Researcher: The target is a YopX protein domain-containing protein: MGVRRSDYLIIGYDIGYDQYHPDKYDEFEELNEIKEEGKLTYLIDFMNGEYFFVGEIIKCDEEGINGFGTVCLEEHSYEFIDSRMRVKRYIKEKFGMKNVLPRLYLINHFS

The starting antibody Fv, numbered sequentially along each chain, is: VH: EVQLVESGGGLVQPGGSLRLSCAASGFSVSTYIMSWVRQAPGKGLEWVASIRLRRGSTDYADSVKGRFTISADTSKNTAYLQMNSLRAEDTAVYYCARFASLYRALRLWGQGTLVTVSS VL: DIQMTQSPSSLSASVGDRVTITCRASQDIGRILAWYQQKPGKAPKLLIYSASFLQSGVPSRFSGSGSGTDFTLTISSLQPEDFATYYCQQTLSYPWTFGQGTKVEIK

Modelled complex:
């Protein structure tokens, strides 16, 4: 069994791998086990140490073989705006980062 | 208060069966990957099986595939290892452990339960 | 399958010594490497996760380094309570494999 790829479509922000301090985020450990649409999650680049994404999952394919099909996102919908604002607020409150702009990311995540 | 407690180990003849239990406290077994790791007397650690209830997936070491079944009962918050067709080489202390994806590691371990397979 | 090879299999050292244990993966595992300490008759205990991060409650004399295939656990000043066997483990892919262990004995 080789390196497993999981695919994620998120509204999120890369806060930087240097922010990886799990002792600081211990209350988030349980929520990070749940990779479900609509949930806030962390995606941490354990292979290369290049990213630490914080965001809300739009779609996920943890086996990397099923795909998402066609995904249509209305950039100005209430759902999209609300998601971005929740992520922005979370990042400010937990990481002290102001004025971040969460964006739509498609992430091929190797773990 | 967060802990894992194994039970069900004992002496069994080759070809026999045992069911190990891993009772969890302070968290739900449905949330985390739960794993069994064994250690034969005087030997190293060997991963045996994992279950991820949220995905309905199980994984097994080649040495136990077809003979062992990992399962869990959320109403009892307990993971299980059903061991069939036991062999002398299955003799080990069996540990239950909880995997944490944020750490990519087995952070929580039980105390272990001894299984002895002997004529 | 990913094989994990530890070196040395055993060592003896005096209190205060710097001890280094190495672990090699048969293929690139990034930083997905944990170190465990196990004392006789006890369950393993997580020391280091993600190659270099100290688990809560672990003394700062323990450190880990490496990425890719070569990893090191260092005890900067060995203490009597560090008598134990140390294991590395990869969790990149199933089967989740451990190294064979390194037994550290205090002279």
């Amino acid at each position: 069994m080789g390196v497993r790829r999981s695919d994620y479509l998120i509204i999120g922000y890369d806060i930087g791998y240097d922010q990886y301090h799990p002792d600081k985020y211990d209350e988030f450990e349980e929520l990070n086990e749940i990779k479900e649409e609509g949930k806030l999650t962390y995606l941490i680049d354990f292979m290369n140490g290049e990213y630490f994404f914080v965001g809300e999952i739009i779609k996920c394919d943890e086996e990397g073989i099923n795909g998402f099909g066609t995904v249509c996102l209305e950039e100005h919908s209430y759902e999209f705006i609300d998601s971005r604002m929740r992520v922005k607020r979370y990042i400010k409150e937990k990481f002290g980062m102001k004025n971040v702009l969460p964006r739509l990311y498609l992430i091929n995540h190797f773990s | 208060e967060v802990q894992l407690v194994e039970s069900g180990g004992g002496l069994v003849q080759p070809g026999g069966s045992l069911r190990l239990s891993c009772a969890a406290s302070g968290f739900s077994v449905s949330t985390y990957i739960m794993s069994w790791v064994r250690q034969a007397p005087g030997k190293g650690l060997e991963w045996v099986a994992s279950i991820r209830l949220r995905r309905g997936s199980t994984d097994y070491a080649d040495s136990v595939k077809g003979r062992f079944t990992i399962s869990a009962d959320t109403s009892k918050n307990t993971a299980y290892l059903q061991m069939n067709s036991l062999r002398a080489e299955d003799t080990a202390v069996y540990y239950c452990a909880r995997f944490a994806s944020l750490y990519r590691a087995l952070r929580l371990w039980g105390q272990g339960t001894l299984v002895t397979v002997s004529s | 399958d990913i094989q994990m090879t530890q070196s040395p299999s055993s060592l003896s050292a005096s209190v205060g010594d710097r001890v280094t244990i190495t672990c090699r993966a048969s293929q690139d595992i990034g930083r997905i490497l944990a170190w465990y300490q196990q004392k006789p008759g006890k369950a393993p205990k997580l020391l280091i996760y993600s190659a270099s991060f100290l688990q809560s409650g672990v003394p700062s004399r323990f450190s880990g380094s490496g990425s890719g295939t070569d990893f090191t656990l260092t005890i900067s000043s060995l203490q009597p309570e560090d008598f134990a066997t140390y294991y590395c483990q990869q969790t990149l892919s199933y089967p989740w494999t451990f190294g064979q262990g390194t037994k550290v004995e205090i002279k």

Modeller: All structures and effects on binding here are computed predictions, not measurements.

Researcher: Heavy Thr31, in CDR-H1, rests against target Glu30 and Glu33. Is isoleucine in its place a favourable swap?

Modeller: It is predicted to be neutral, so the starting sequence remains the working design. Isoleucine meets the same glutamates, while heavy Tyr103 loses contact with target Glu29.

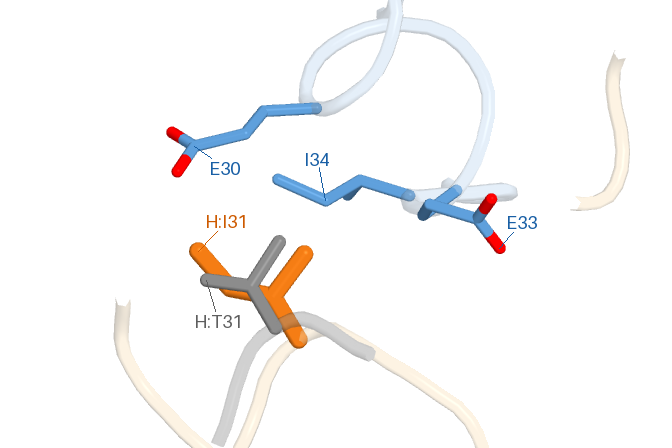
Isoleucine in place of heavy Thr31 near target Glu30, Glu33 and Ile34, with the old side chain gray, the new one orange and the target blue. Here and below, any dashes link polar atoms that lie close in one sampled model; the text goes by what most predictions agree on, which may be fewer bonds.

Researcher: Pair that isoleucine with serine in place of heavy Ala100, which touches target Glu29 from CDR-H3. Does this variant hold on more tightly?

Modeller: In the prediction, yes, and it becomes the working design. Ile31 keeps the same neighbours, and Ser100 adds a hydrogen bond to Glu29. Since isoleucine alone changes little, that small hydroxyl probably tips the balance, though the swaps may depend on each other.

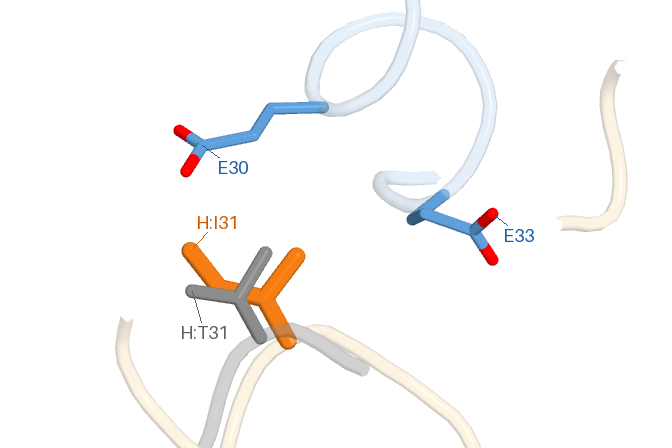
Isoleucine in place of heavy Thr31 in the paired variant, beside target Glu30 and Glu33.

Researcher: Heavy Arg54 touches target Ile34 and forms a salt bridge with Glu36, while heavy Arg104 lies against target Phe46. Is binding gained or reduced with serine in place of Arg54 and alanine in place of Arg104?

Modeller: Predicted binding is reduced, so neither is kept. Ser54 finds no lasting partner. Ala104 still meets Phe46, but light Ser50 lets go of target Tyr20. Removing positive charge from an acidic interface may hurt, but the cost cannot be divided between the swaps.

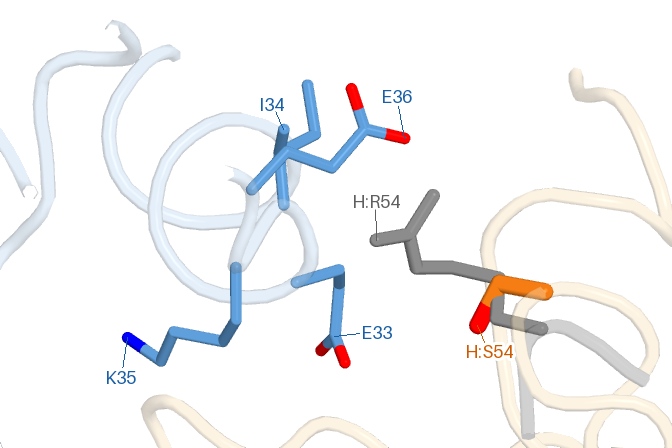
Serine in place of heavy Arg54, near target Glu33, Ile34, Lys35 and Glu36.

Researcher: Heavy Ile31 sits against target Glu30 and Glu33, and light Gly30, in CDR-L1, grazes target Phe46 and Met47. What is the expected affinity change with phenylalanine in place of Ile31 and leucine in place of Gly30?

Modeller: A large expected decrease, and both are dropped. The complex has no reliable predicted arrangement, so there are no contacts to interpret. Both swaps add bulk, and either could be responsible.

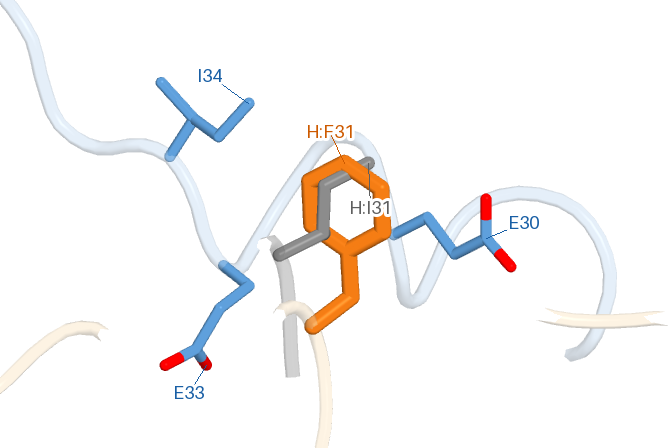
Phenylalanine in place of heavy Ile31, near target Glu30, Glu33 and Ile34.

Researcher: Take arginine in place of that light Gly30, with glutamate in place of light Ser56, which just brushes target Asp23. Is that favourable?

Modeller: No, it is predicted to be strongly unfavourable, and the working design stands. Arg30 touches target Met47 and hydrogen-bonds to its backbone, but light Arg31 loses its hydrogen bonds to target Phe46 and Asn48. Heavy Arg54 also loses its salt bridge, and Glu56 lands near the like charge of target Asp26. A disturbed loop and repulsion could both contribute.

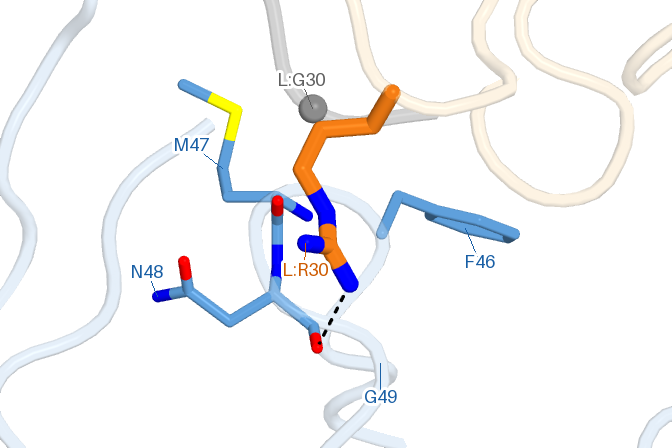
Arginine in place of light Gly30, near target Phe46, Met47, Asn48 and Gly49.

Researcher: Does a variant with only glycine in place of heavy Arg104, the neighbour of target Phe46, hold on more tightly?

Modeller: Seemingly not; its modelled grip loosens, so arginine stays. Glycine makes no stable contact, light Arg31 loses its bond to target Asn48, and light Ser50 no longer nestles against target Tyr20. The long side chain may both cover Phe46 and support the nearby light-chain loops.

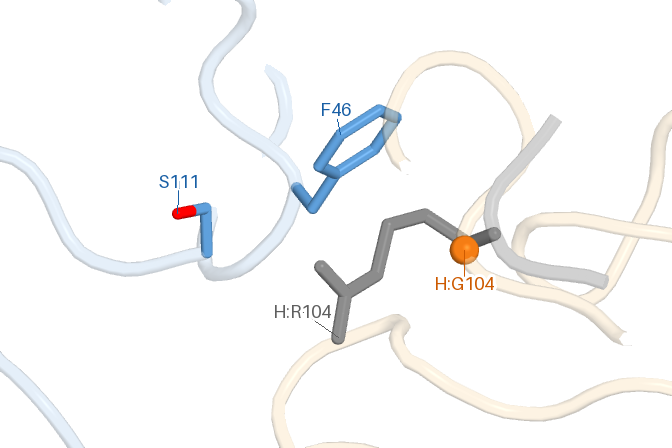
Glycine in place of heavy Arg104, near target Phe46 and Ser111.

Researcher: Is binding gained or reduced with methionine alone in place of light Gly30, at the edge of target Phe46 and Met47?

Modeller: Predicted binding is greatly reduced, and the swap is discarded. No dependable bound arrangement emerges. A change here is enough by itself, perhaps because space is tight or the loop needs glycine's backbone freedom.

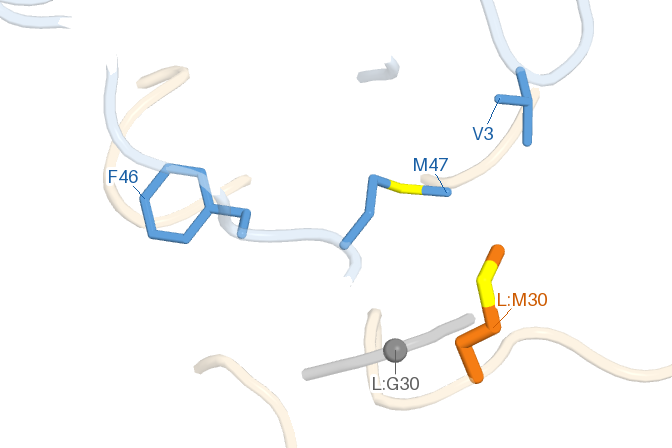
Methionine in place of light Gly30, near target Val3, Phe46 and Met47.

Researcher: What is the expected affinity change with a polar residue, glutamine, in place of the same glycine?

Modeller: A large expected decrease, so Gly30 remains. Glutamine only skims target Met47. Farther off, heavy Arg54 trades target Ile34 and Glu36 for Lys35 and Glu62, and heavy Leu102 loses its backbone hydrogen bond to target Tyr20. With hydrophobic, charged and polar replacements all faring badly, size or backbone shape seems more important than polarity.

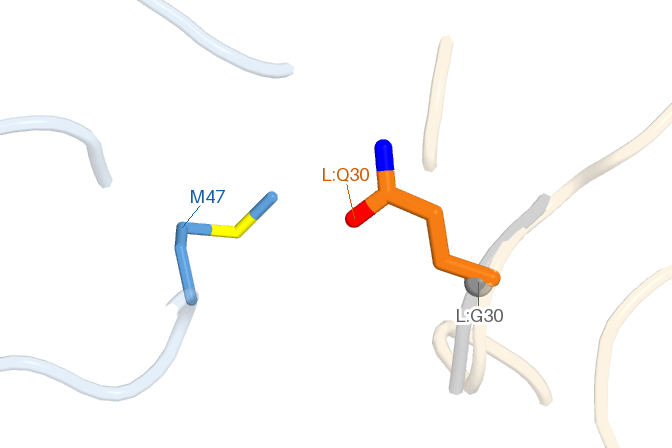
Glutamine in place of light Gly30 near target Met47, with the old binder laid onto the new pose.

Researcher: Heavy Phe99, in CDR-H3, has only glancing contact with target Glu33. Is lysine in its place favourable?

Modeller: It is computed to be neither favourable nor harmful, and is not adopted. Lysine stays just as marginal to Glu33 and forms no salt bridge. An added positive charge probably needs a well-placed partner to help.

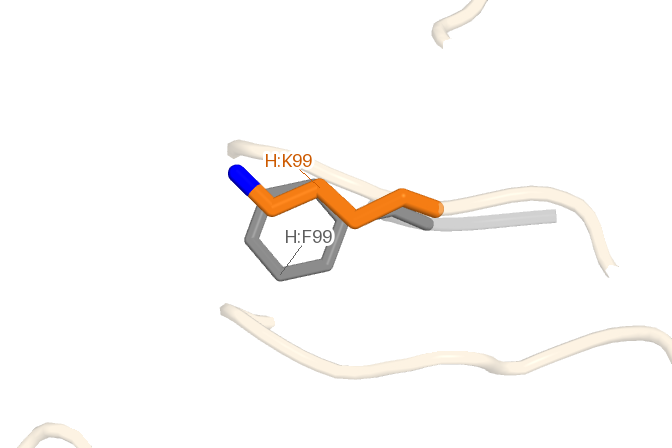
Lysine in place of heavy Phe99, with no target residue close enough to be drawn.

Researcher: Light Phe53, in CDR-L2, leans against target Tyr20. Does the variant with glycine in its place hold on more tightly?

Modeller: The prediction says yes, and Gly53 joins the working design. Glycine has no persistent target contact, so the contacts do not explain the gain. Evidently this ring is dispensable in the model.

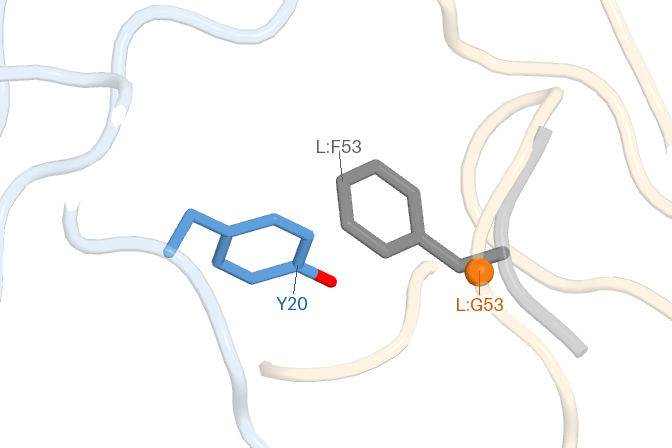
Glycine in place of light Phe53, near target Tyr20.

Researcher: Heavy Arg55, in CDR-H2, lies against target Glu62 and forms a salt bridge with it. Is binding gained or reduced with lysine in its place?

Modeller: Neither; predicted binding is about unchanged, and arginine stays. Lysine still touches Glu62 without the salt bridge. Keeping a long, positive side chain nearby may be sufficient.

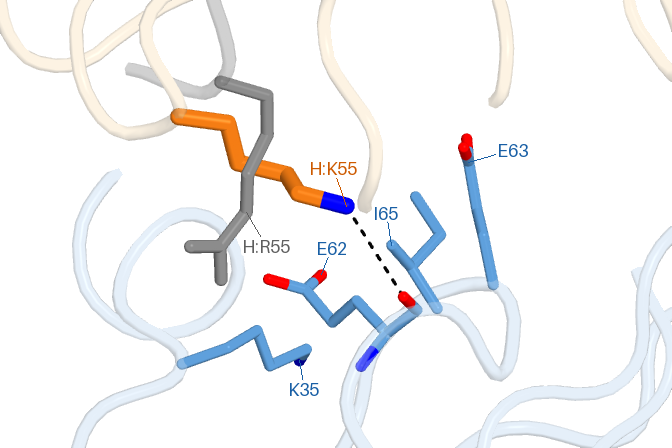
Lysine in place of heavy Arg55, near target Lys35, Glu62, Glu63 and Ile65.

Researcher: Light Ile32, in CDR-L1, contacts target Phe46. What is the expected affinity change with valine in its place?

Modeller: An expected increase, and Val32 is carried forward. Valine hardly reaches Phe46, but heavy Arg52 and Arg55 gain hydrogen bonds to the backbones of target Glu33 and Lys35, respectively, and heavy Leu102 meets target Tyr25. Although Arg55 loses some packing against Glu62, trimming one carbon may let the whole antibody settle better.

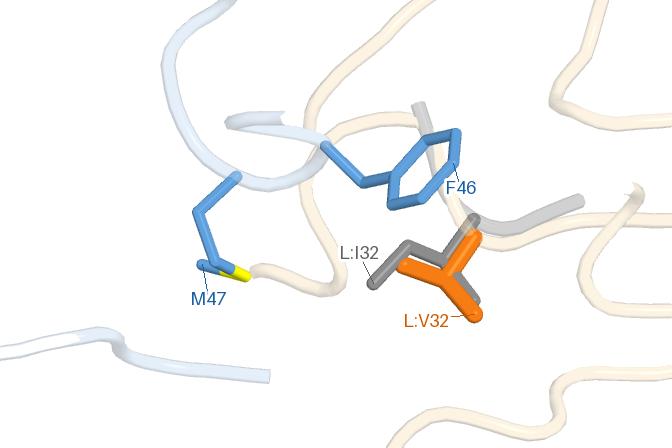
Valine in place of light Ile32, near target Phe46 and Met47.

Researcher: Heavy Ile31 still rests against target Glu30 and Glu33. Is returning it to threonine favourable?

Modeller: No, it is predicted to be unfavourable, so isoleucine stays. Threonine touches the same glutamates, but the Arg52 backbone bond and the Leu102 contact with Tyr25 disappear, while heavy Ser101 and Leu102 gain contacts with target Asn32. This swap makes little difference in the starting sequence, so isoleucine's value seems to depend on the other swaps.

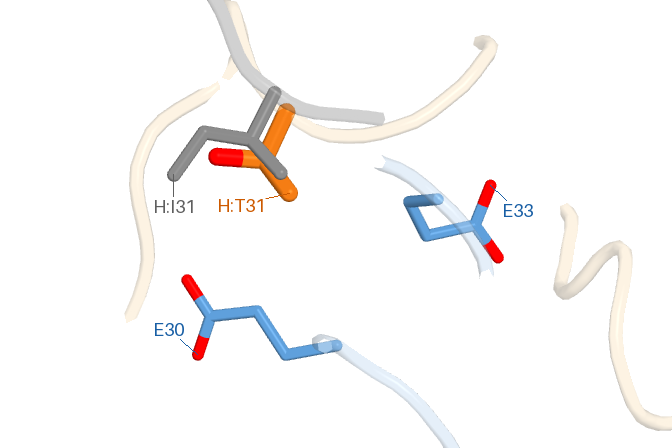
Threonine in place of heavy Ile31, beside target Glu30 and Glu33.

Researcher: Heavy Tyr32, in CDR-H1, lies across target Glu29, Glu30 and Glu33. Does the variant with phenylalanine in its place hold on more tightly?

Modeller: Seemingly not; the modelled grip loosens, and tyrosine is retained. The ring meets the same glutamates, and light Val32 even closes on target Phe46, so the contacts leave the loss unexplained. Tyrosine's hydroxyl may simply suit these polar surroundings.

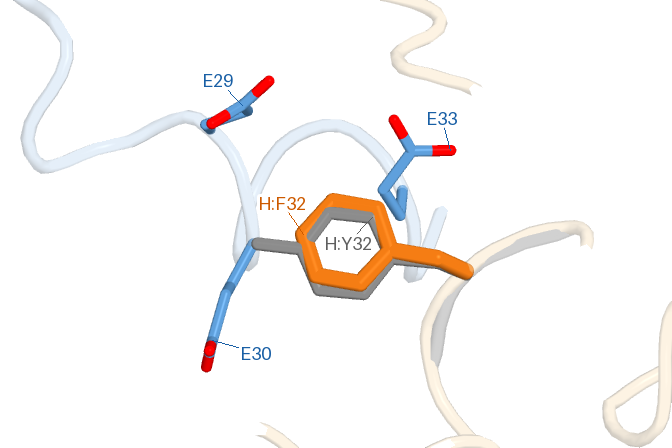
Phenylalanine in place of heavy Tyr32, near target Glu29, Glu30 and Glu33.

Researcher: Light Leu92, in CDR-L3, fits against target Val3, Met47 and Ser111. Is binding gained or reduced with lysine in its place?

Modeller: Reduced, by prediction, so leucine stays. Lysine reaches Val3 and Met47 but misses Ser111. A branched hydrophobic side chain probably fills this largely nonpolar patch better than a charged one.

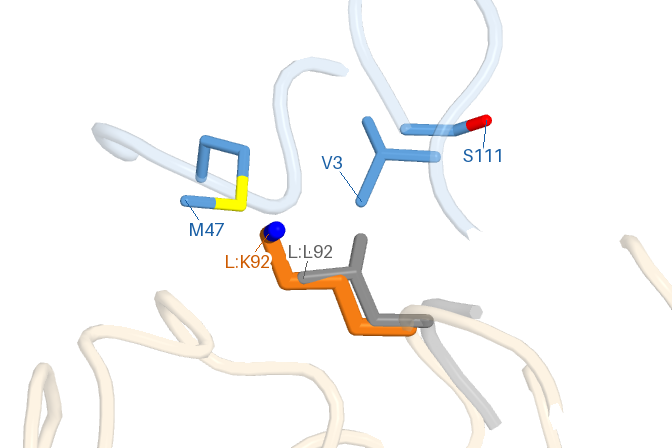
Lysine in place of light Leu92, near target Val3, Met47 and Ser111.

Researcher: What is the expected affinity change with lysine in place of heavy Tyr32, amid target Glu29, Glu30 and Glu33?

Modeller: A large expected decrease, and it is not kept. Lysine only brushes Glu29 and Glu30. Heavy Arg98 loses its salt bridge to Glu29, heavy Ile31 loses Glu33, and heavy Leu102 loses target Tyr25. Opposite charge apparently cannot replace the ring's broad surface, and the phenylalanine variant suggests the hydroxyl matters too.

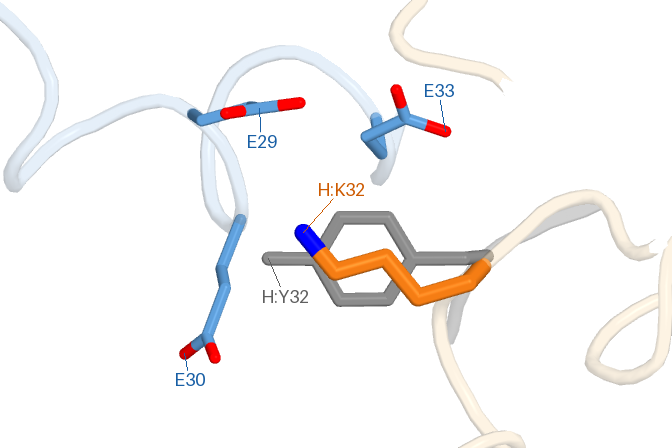
Lysine in place of heavy Tyr32, near target Glu29, Glu30 and Glu33.

Researcher: Which design is best overall?

Modeller: The one with heavy Ile31 and Ser100 and light Val32 and Gly53. It is predicted to bind far better than the start, with a confidently modelled interface: VH: EVQLVESGGGLVQPGGSLRLSCAASGFSVSIYIMSWVRQAPGKGLEWVASIRLRRGSTDYADSVKGRFTISADTSKNTAYLQMNSLRAEDTAVYYCARFSSLYRALRLWGQGTLVTVSS VL: DIQMTQSPSSLSASVGDRVTITCRASQDIGRVLAWYQQKPGKAPKLLIYSASGLQSGVPSRFSGSGSGTDFTLTISSLQPEDFATYYCQQTLSYPWTFGQGTKVEIK

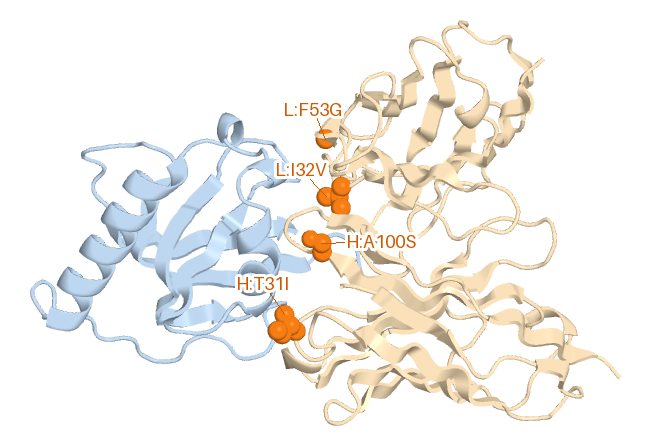
The final complex, with the target pale blue, the binder pale orange and side chains that differ from the start as orange spheres.

Researcher: What does this target want from a binder?

Modeller: The predictions favour positive and hydrogen-bonding side chains placed precisely against its acidic face. Heavy Arg98 and Arg107 pair with target Glu29, Arg107 also with Asp26, Arg54 with Glu36, and Arg52 and Arg55 with Glu62, though lysine is tolerated at heavy 55. Heavy Ser100, Ser101 and Tyr103 supply hydrogen bonds, while heavy Ile31 and Tyr32 cover the glutamates' side chains.

The less polar surface calls for close packing: heavy Leu102 against target Pro22, Tyr25 and Tyr42, light Tyr49 and Ser50 against Tyr20, heavy Arg104 and light Arg31 against Phe46, and light Leu92 against Val3 and Met47. Many of these roles are read from the modelled structure alone.

Smaller residues are favoured at light 30, 32 and 53, namely glycine, valine and glycine. The predictions argue against stripping heavy Arg104 of its side chain, removing the hydroxyl of heavy Tyr32, putting lysine at heavy 32 or light 92, and adding bulk at light 30.